The target is a CBS domain-containing protein: MEDVSGVSNTKATKAKKVHIIHSKRRLLMLQRKEELSHNIRYISKVPVSLVMDTEFLTLHPSDSLSKLVQELRGEESSAVVIDGEGKLLGFVTMKDLLNFFAPPKRYSIVGLDLLKRYSINRASRVEDIMVKKPITIHVDENLGRAIQIMLETGKHHLPVVDDENRVHGVLEVKDIIRLIRIVSY

The starting binder is a nanobody, numbered sequentially rather than by an antibody scheme: QVQLQESGGGLVQPGGSLRLSCAASGFTLSNYHMYWVRQAPEKGLEWVSTIAARTGRPYYADSVKGRFTVSRDNAKNTLYLQMNSLKPEDAAQYYCAKLSLSRKSEDPDYRGQGTQVTVSS

The predicted pose of the binder on its target:
Amino acid sequence: MEDVSGVSNTKATKAKKVHIIHSKRRLLMLQRKEELSHNIRYISKVPVSLVMDTEFLTLHPSDSLSKLVQELRGEESSAVVIDGEGKLLGFVTMKDLLNFFAPPKRYSIVGLDLLKRYSINRASRVEDIMVKKPITIHVDENLGRAIQIMLETGKHHLPVVDDENRVHGVLEVKDIIRLIRIVSY
Amino acid sequence: QVQLQESGGGLVQPGGSLRLSCAASGFTLSNYHMYWVRQAPEKGLEWVSTIAARTGRPYYADSVKGRFTVSRDNAKNTLYLQMNSLKPEDAAQYYCAKLSLSRKSEDPDYRGQGTQVTVSS
């Protein structure tokens, strides 16, 4: 039976297994892409700008965490964090929120870092939890490139930016599926 | 009720021209990305062309660029595909489709029933 540190070891082992599964999925997808290239490559050339969600949630780094929690309702799954000029500073998903709001684990109650994180939740700002260098895609890229990035990185959301780092939209896996559903079937 | 009705398909000889129409009802066509896609028995589904919402900027697949022209007539609420210099590989069922700018929109995405283009010598 695992002791208190065993939960952390179990989590690290599961995180490693999830990483291995994503790597194997990437390899299998690349092989399938080559085998099915005649069927899927035509959709892969559609520009991301024609598929992305242009009504994405925006926040500023100094916004409160409670504002973020209030805004992530009604099935919103992510937020783009921008400066005053609309340039990308960071990105936040529901998963990032879950990690940040998770209660201390029963088996790891003595960690000062966990206690500090738990206390910070009450006074935290968006910049304290956002991904500061999110993986993005350029507005002139196509879906084939977006799919490749999503599979290689495991990301389900890509902020779409231009050369000046201004945000044009957010592309999510669901947007790609929506296109496939309506234009393929 | 959202509806898309394609028309203008038919039989043409290689090198010929054909103009497809997609009459839209139940929504304002210029508020949406409007797609032309095609499906041939020997090929999978293929994206052909898109006209962007609001701006009307056209986009084309490499296989049709320079031969096909997408356009819309906002007064008639109708999407067009002018197909010139037709090749046997252009023979397919052609569909138009509507995709909103946001997945949060309550307006449904929709695809028409299609119109057949046959190219034979």
């Amino acid at each position: 039976m695992e002791d208190v540190s065993g939960v952390s070891n179990t989590k690290a082992t599961k995180a490693k297994k999830v990483h291995i599964i994503h790597s194997k999925r990437r390899l299998l997808m690349l092989q399938r892409k080559e085998e099915l290239s005649h069927n899927i490559r035509y959709i892969s050339k559609v520009p991301v700008s024609l598929v992305m969600d242009t009504e994405f949630l925006t926040l500023h780094p100094s916004d409160s965490l409670s504002k973020l929690v209030q805004e992530l309702r009604g099935e919103e799954s992510s937020a783009v964090v921008i400066d005053g000029e609309g340039k990308l500073l960071g990105f936040v998903t529901m998963k990032d929120l879950l990690n940040f709001f998770a209660p201390p684990k029963r088996y790891s109650i003595v960690g000062l870092d966990l206690l500090k994180r738990y206390s910070i939740n009450r006074a935290s700002r968006v910049e304290d939890i956002m991904v500061k260098k999110p993986i993005t895609i350029h507005v002139d890229e196509n879906l084939g490139r977006a799919i490749q990035i999503m599979l290689e990185t495991g990301k389900h959301h890509l902020p779409v930016v231009d050369d000046e780092n201004r945000v044009h939209g957010v592309l999510e896996v669901k947007d790609i599926i929506r296109l496939i559903r309506i234009v393929s079937y | 009720q959202v509806q898309l009705q394609e028309s203008g398909g038919g039989l043409v000889q290689p090198g010929g021209s054909l103009r497809l129409s997609c009459a839209a009802s139940g929504f304002t066509l210029s508020n949406y990305h409007m797609y032309w896609v095609r499906q041939a028995p020997e090929k999978g589904l293929e994206w052909v062309s898109t006209i962007a919402a609001r701006t009307g900027r056209p986009y084309y697949a490499d296989s049709v660029k320079g031969r096909f022209t997408v356009s819309r007539d906002n007064a008639k609420n109708t999407l067009y595909l002018q197909m010139n210099s037709l090749k046997p590989e252009d023979a397919a069922q052609y569909y138009c489709a509507k995709l909103s700018l946001s997945r949060k929109s309550e307006d449904p995405d929709y695809r028409g029933q299609g119109t057949q283009v046959t190219v034979s010598s």

All structures and outcomes here come from computation, not from experiment.

## Design 1: Tyr35 to Arg

We begin in the binder's CDR1 with Tyr35 to Arg, and predicted affinity decreases sharply. Tyrosine hydrogen-bonds to the backbone of target Leu50 and rests against target Leu179. With arginine, the binder cannot be placed reliably, perhaps because these nonpolar surroundings suit a charge poorly. The starting design remains our best so far, the incumbent.

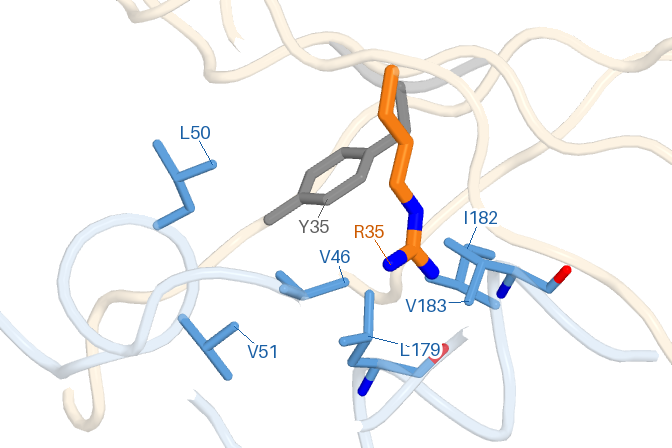
Tyr35 to Arg, overlaid on the earlier pose near target Leu50 and Leu179, with the old side chain gray, the new one orange and target residues blue. Each close-up shows one of several predicted models, with close polar atoms joined by dashes; the text counts only contacts that most of the models share.

## Design 2: Tyr35 to Ala

At the same position, Tyr35 to Ala is predicted to bind far worse. Again, no dependable pose emerges. Alanine carries no charge, so losing tyrosine's ring and hydroxyl seems costly in itself.

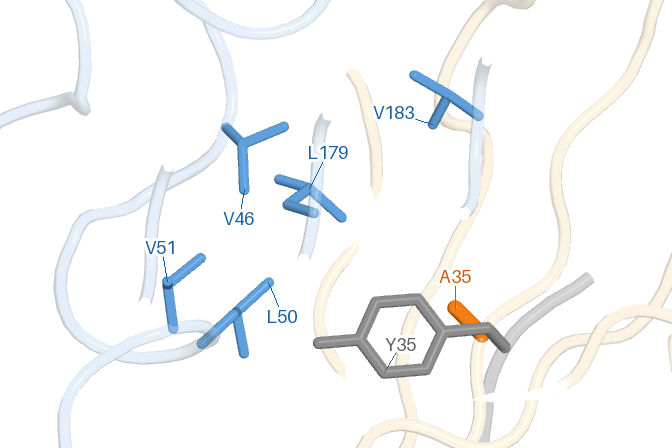
Tyr35 to Ala, with target Leu50, Val51 and Leu179.

## Design 3: Ser102 to Gln

Moving to CDR3, Ser102 to Gln is predicted to diminish binding. Serine sits against target Glu55. The longer glutamine may not fit there, though its pose is too uncertain to tell. We keep serine.

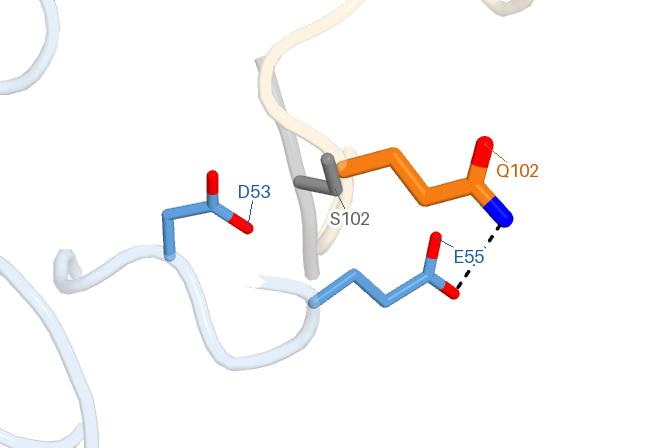
Ser102 to Gln, beside target Asp53 and Glu55.

## Design 4: Ser100 to Tyr

Also in CDR3, Ser100 to Tyr leaves predicted affinity about the same. Serine's backbone hydrogen-bonds to target Arg178, whereas tyrosine leans against that residue. One contact may offset the other, and the incumbent stands.

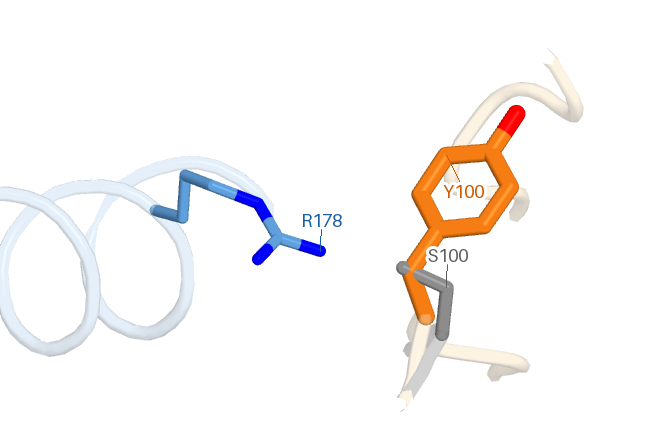
Ser100 to Tyr, with target Arg178.

## Design 5: Lys104 to His

Further along the loop, Lys104 to His makes little difference to predicted binding. A salt bridge to target Glu76 gives way to contact with neighbouring Glu75. Meanwhile, binder Arg103 gains a hydrogen bond to the backbone of target Val170 and loses its packing against target Asp175. The lysine's salt bridge appears replaceable, but the edit is not carried forward.

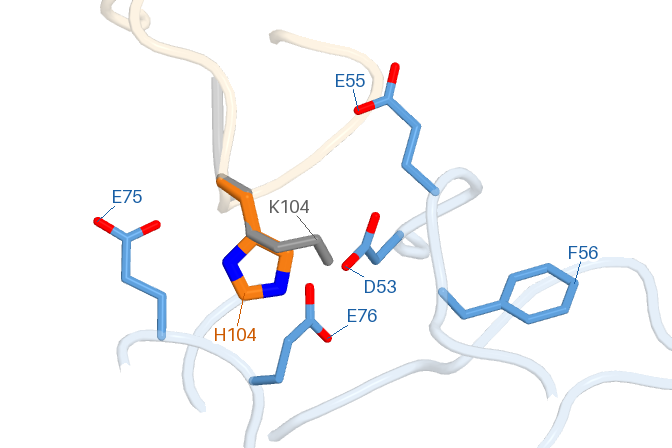
Lys104 to His, near target Glu75 and Glu76.

## Design 6: Leu101 to Pro

With Leu101 to Pro in CDR3, predicted affinity increases. Proline preserves leucine's backbone-to-backbone hydrogen bond with target Thr54, and its backbone makes a further bond to that residue. Binder Arg103 also gains hydrogen bonds, from its backbone to target Asp53 and from its side chain to the backbone of target Val170. Proline restricts backbone motion, so it may hold the loop in a shape that suits this surface. This becomes the incumbent.

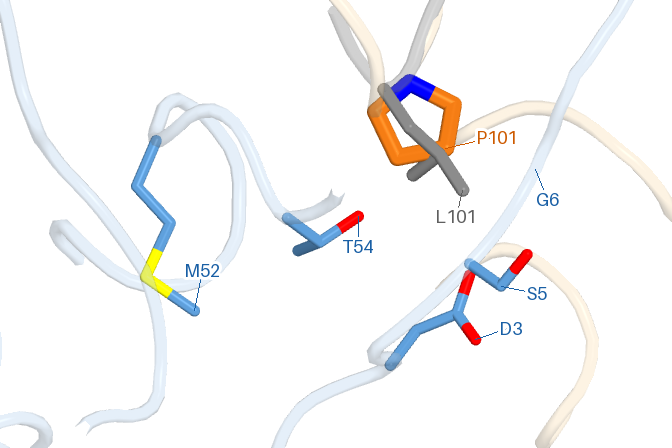
Leu101 to Pro, with the old binder overlaid on the new pose near target Met52 and Thr54.

## Design 7: Ala53 to Arg

Over in CDR2, Ala53 to Arg is predicted to diminish binding greatly. Alanine has no consistent contact, while arginine reaches target Thr54 with a hydrogen bond. But look at CDR3: Pro101 loses its added bond to target Thr54, Ser102 loses a hydrogen bond to target Glu55, and Arg103 loses its backbone bond to target Asp53. The new contact seems to unsettle the neighbouring loop, and alanine stays.

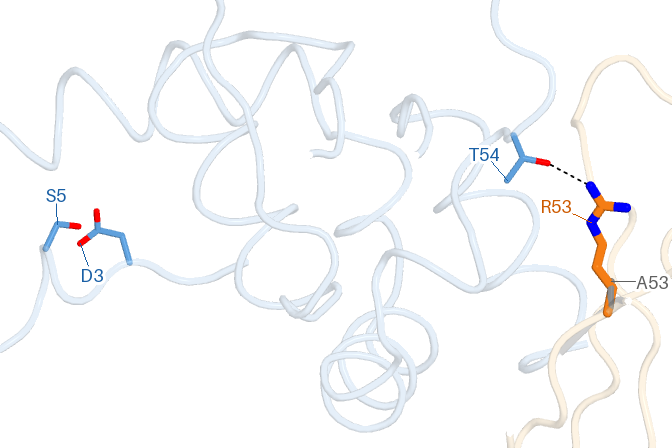
Ala53 to Arg, with target Asp3, Ser5 and Thr54.

## Design 8: Pro101 to Ile

Back in CDR3, Pro101 to Ile is predicted to bind worse. Isoleucine makes the same backbone hydrogen bonds to target Thr54, so the contacts don't explain the drop. Proline's advantage over both leucine and isoleucine does fit the idea that loop stiffness matters, and we retain it.

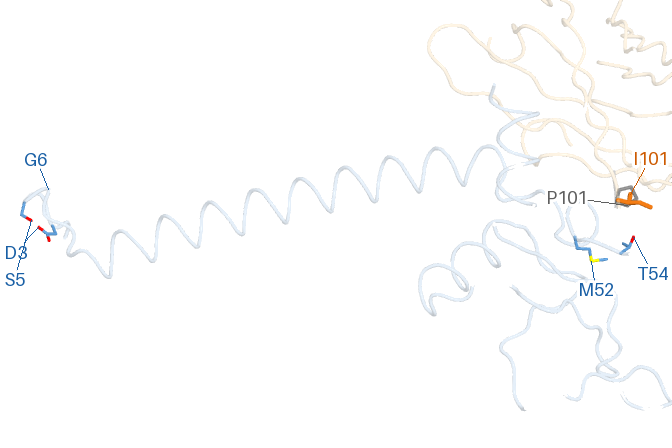
Pro101 to Ile, near target Met52 and Thr54.

## Design 9: Ala52 to Tyr

Next comes Ala52 to Tyr in CDR2, where predicted affinity decreases steeply. Alanine only grazes target Leu50, and the tyrosine variant has no trustworthy pose. There may simply be no room for a large ring, so the incumbent holds on to its alanine.

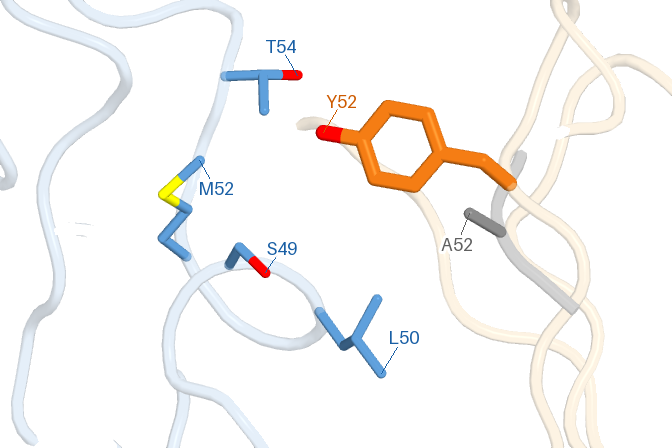
Ala52 to Tyr, with target Ser49, Leu50 and Met52.

## Design 10: Pro108 to Asp

Late in CDR3, Pro108 to Asp is predicted to boost binding. Neither residue touches the target consistently, and the only contact change is that binder Leu99 stops packing against target Arg178. That doesn't account for the gain. Altered loop flexibility or longer-range electrostatics might, but both are conjecture. Asp108 joins Pro101 in the incumbent.

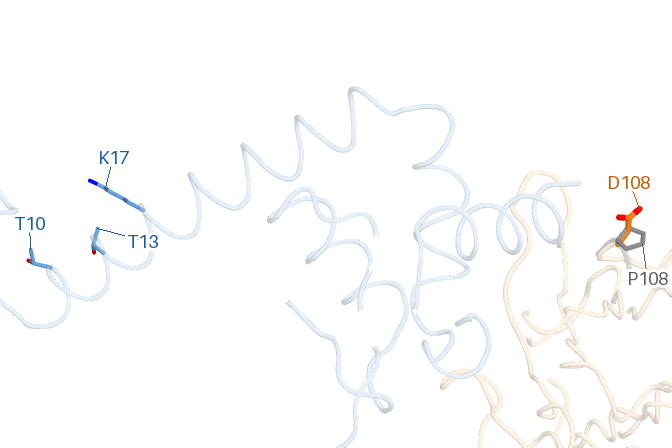
Pro108 to Asp, with target Thr10, Thr13 and Lys17.

## Design 11: His33 to Asn

Returning to CDR1, His33 to Asn is predicted to bind much worse. Histidine lies against target Leu50, whereas asparagine hydrogen-bonds to that residue's backbone. Binder Lys104 also gains a bond to the backbone of target Glu55. These polar contacts apparently cannot replace a ring covering a nonpolar side chain, and we keep histidine.

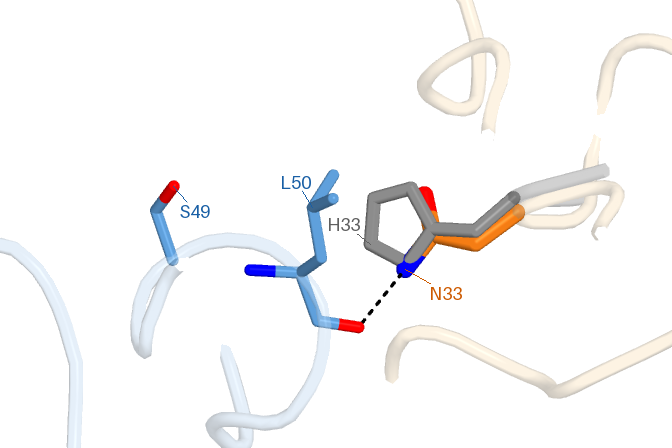
His33 to Asn, beside target Ser49 and Leu50.

## Design 12: Tyr35 to Met

Now take Tyr35 to Met in CDR1: predicted affinity decreases. Methionine maintains the contact with target Leu179 but loses the hydrogen bond to the backbone of target Leu50. The penalty is milder than those for arginine and alanine, suggesting that nonpolar bulk does part of tyrosine's job. Tyrosine, which supplies both bulk and a hydroxyl, remains.

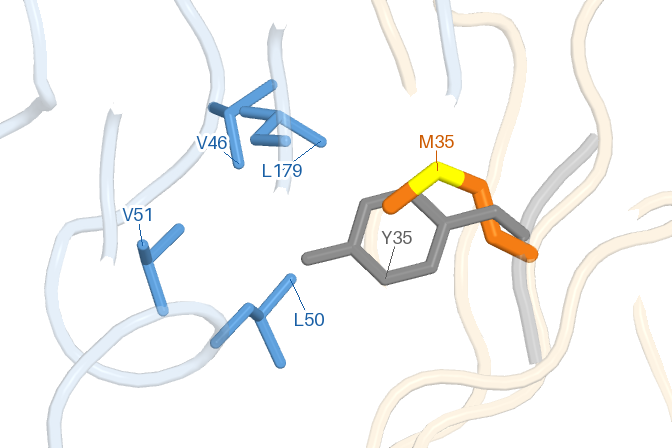
Tyr35 to Met, with target Leu50 and Leu179.

## Design 13: Arg103 to Lys

The CDR3 edit Arg103 to Lys is predicted to diminish binding. Arginine forms salt bridges with target Asp53, Glu172 and Asp175, and hydrogen-bonds to the backbone of target Val170. Lysine keeps the bridges to Asp53 and Glu172, loses the links to Asp175 and Val170, and lies against target Lys174. Positive charge alone seems insufficient: arginine's broad guanidinium group probably spans this acidic cluster better. Arginine stays.

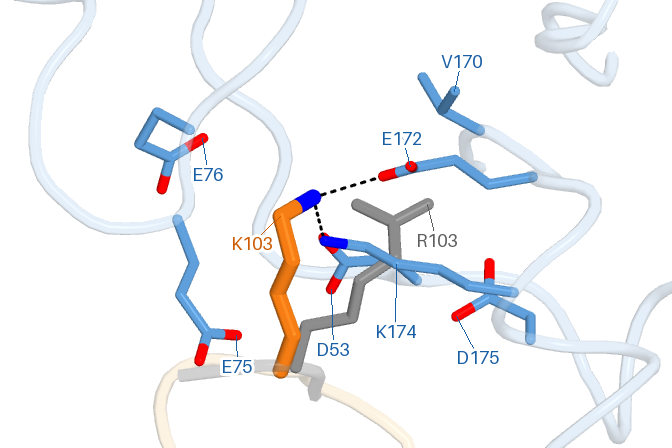
Arg103 to Lys, among target Asp53, Glu172, Lys174 and Asp175.

## Design 14: Tyr110 to Asn

At the end of CDR3, Tyr110 to Asn leaves predicted binding essentially unchanged. Either side chain merely brushes target Ile182, so this position probably contributes little to the interface. We continue with the incumbent.

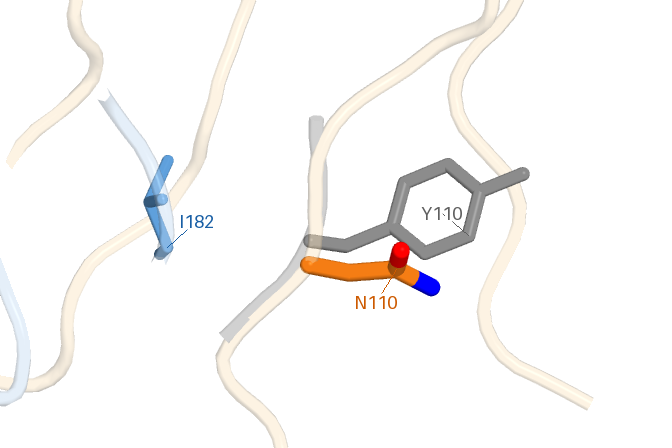
Tyr110 to Asn, near target Ile182.

## Design 15: Leu99 to Tyr

With Leu99 to Tyr, early in CDR3, predicted affinity increases. Leucine contacts target Leu179 and Ile182. Tyrosine keeps those contacts and also packs against target Val51 and Arg178, while hydrogen-bonding to Arg178 and to the backbones of target Val51 and Asp175. In the binder's framework, Val37 gains contact with target Val183, and Arg111 loses contact with target Ile182. The likely advantage is a ring that fills a nonpolar space while its hydroxyl reaches polar backbone groups. We carry this edit forward.

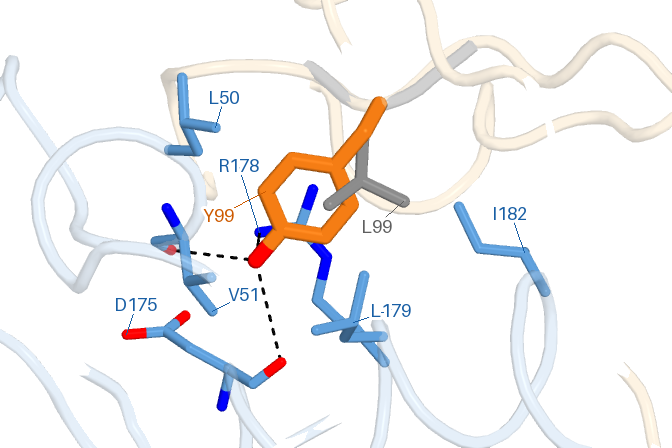
Leu99 to Tyr, among target Val51, Asp175, Arg178, Leu179 and Ile182.

## Design 16: Ser100 to Glu

Next door, Ser100 to Glu is predicted to bind worse. The backbone hydrogen bond to target Arg178 persists, and no salt bridge appears despite the opposite charges. The contacts leave the loss unexplained. Since tyrosine was tolerated here earlier, charge is a likelier cause than size. We keep serine.

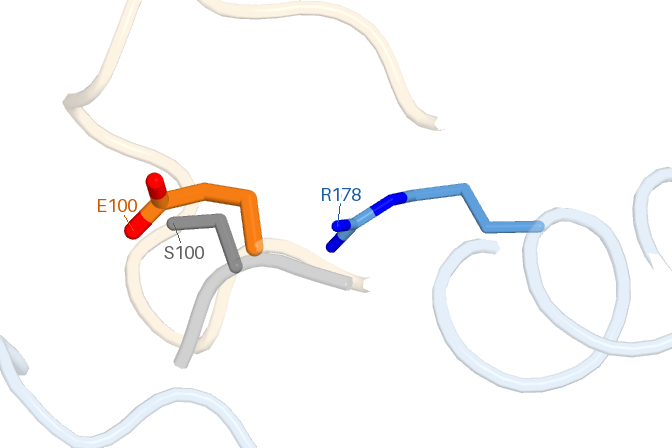
Ser100 to Glu, beside target Arg178.

## What the predictions favor

The best design overall is Design 15, which combines Leu99 to Tyr, Leu101 to Pro and Pro108 to Asp. It is predicted to bind far better than the start, and its interface is modelled with confidence.

Here is its sequence: QVQLQESGGGLVQPGGSLRLSCAASGFTLSNYHMYWVRQAPEKGLEWVSTIAARTGRPYYADSVKGRFTVSRDNAKNTLYLQMNSLKPEDAAQYYCAKYSPSRKSEDDDYRGQGTQVTVSS

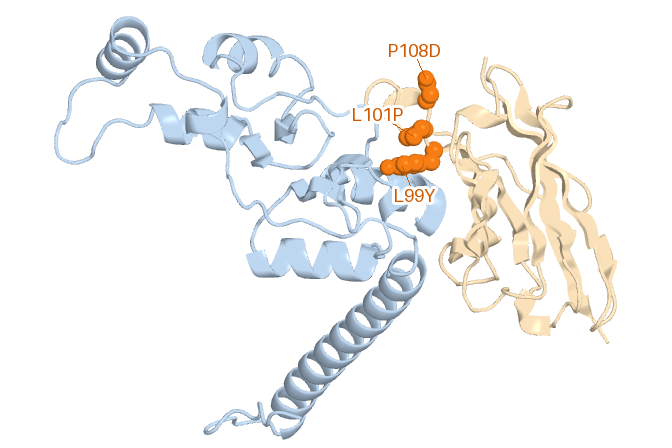
The whole final complex, with the target pale blue, the binder pale orange and the side chains that differ from the start as orange spheres.

So what does this target want? Around its nonpolar Leu50, Val51, Leu179 and Ile182, the predictions favor rings on the binder: histidine at 33, and tyrosines at 35 and 99 that both pack and hydrogen-bond to the target's backbone. Binder Val37, Leu45, Trp47 and Tyr59 extend the packing, and Asp109 pairs with target Arg178, though no edit tests them.

In CDR3, the predictions favor proline at 101 against target Thr54, a small serine at 102, and arginine at 103 for the target's acidic Asp53, Glu172 and Asp175. Aspartate is preferred to proline at 108 for unclear reasons, while 104 and 110 each tolerate the substitution tried.

They argue against replacing the binder's rings at 33 and 35, adding bulk at 52, 53 or 102, and placing glutamate at 100. On this surface, a new hydrogen bond is predicted to help mainly when the important packing and loop contacts around it survive.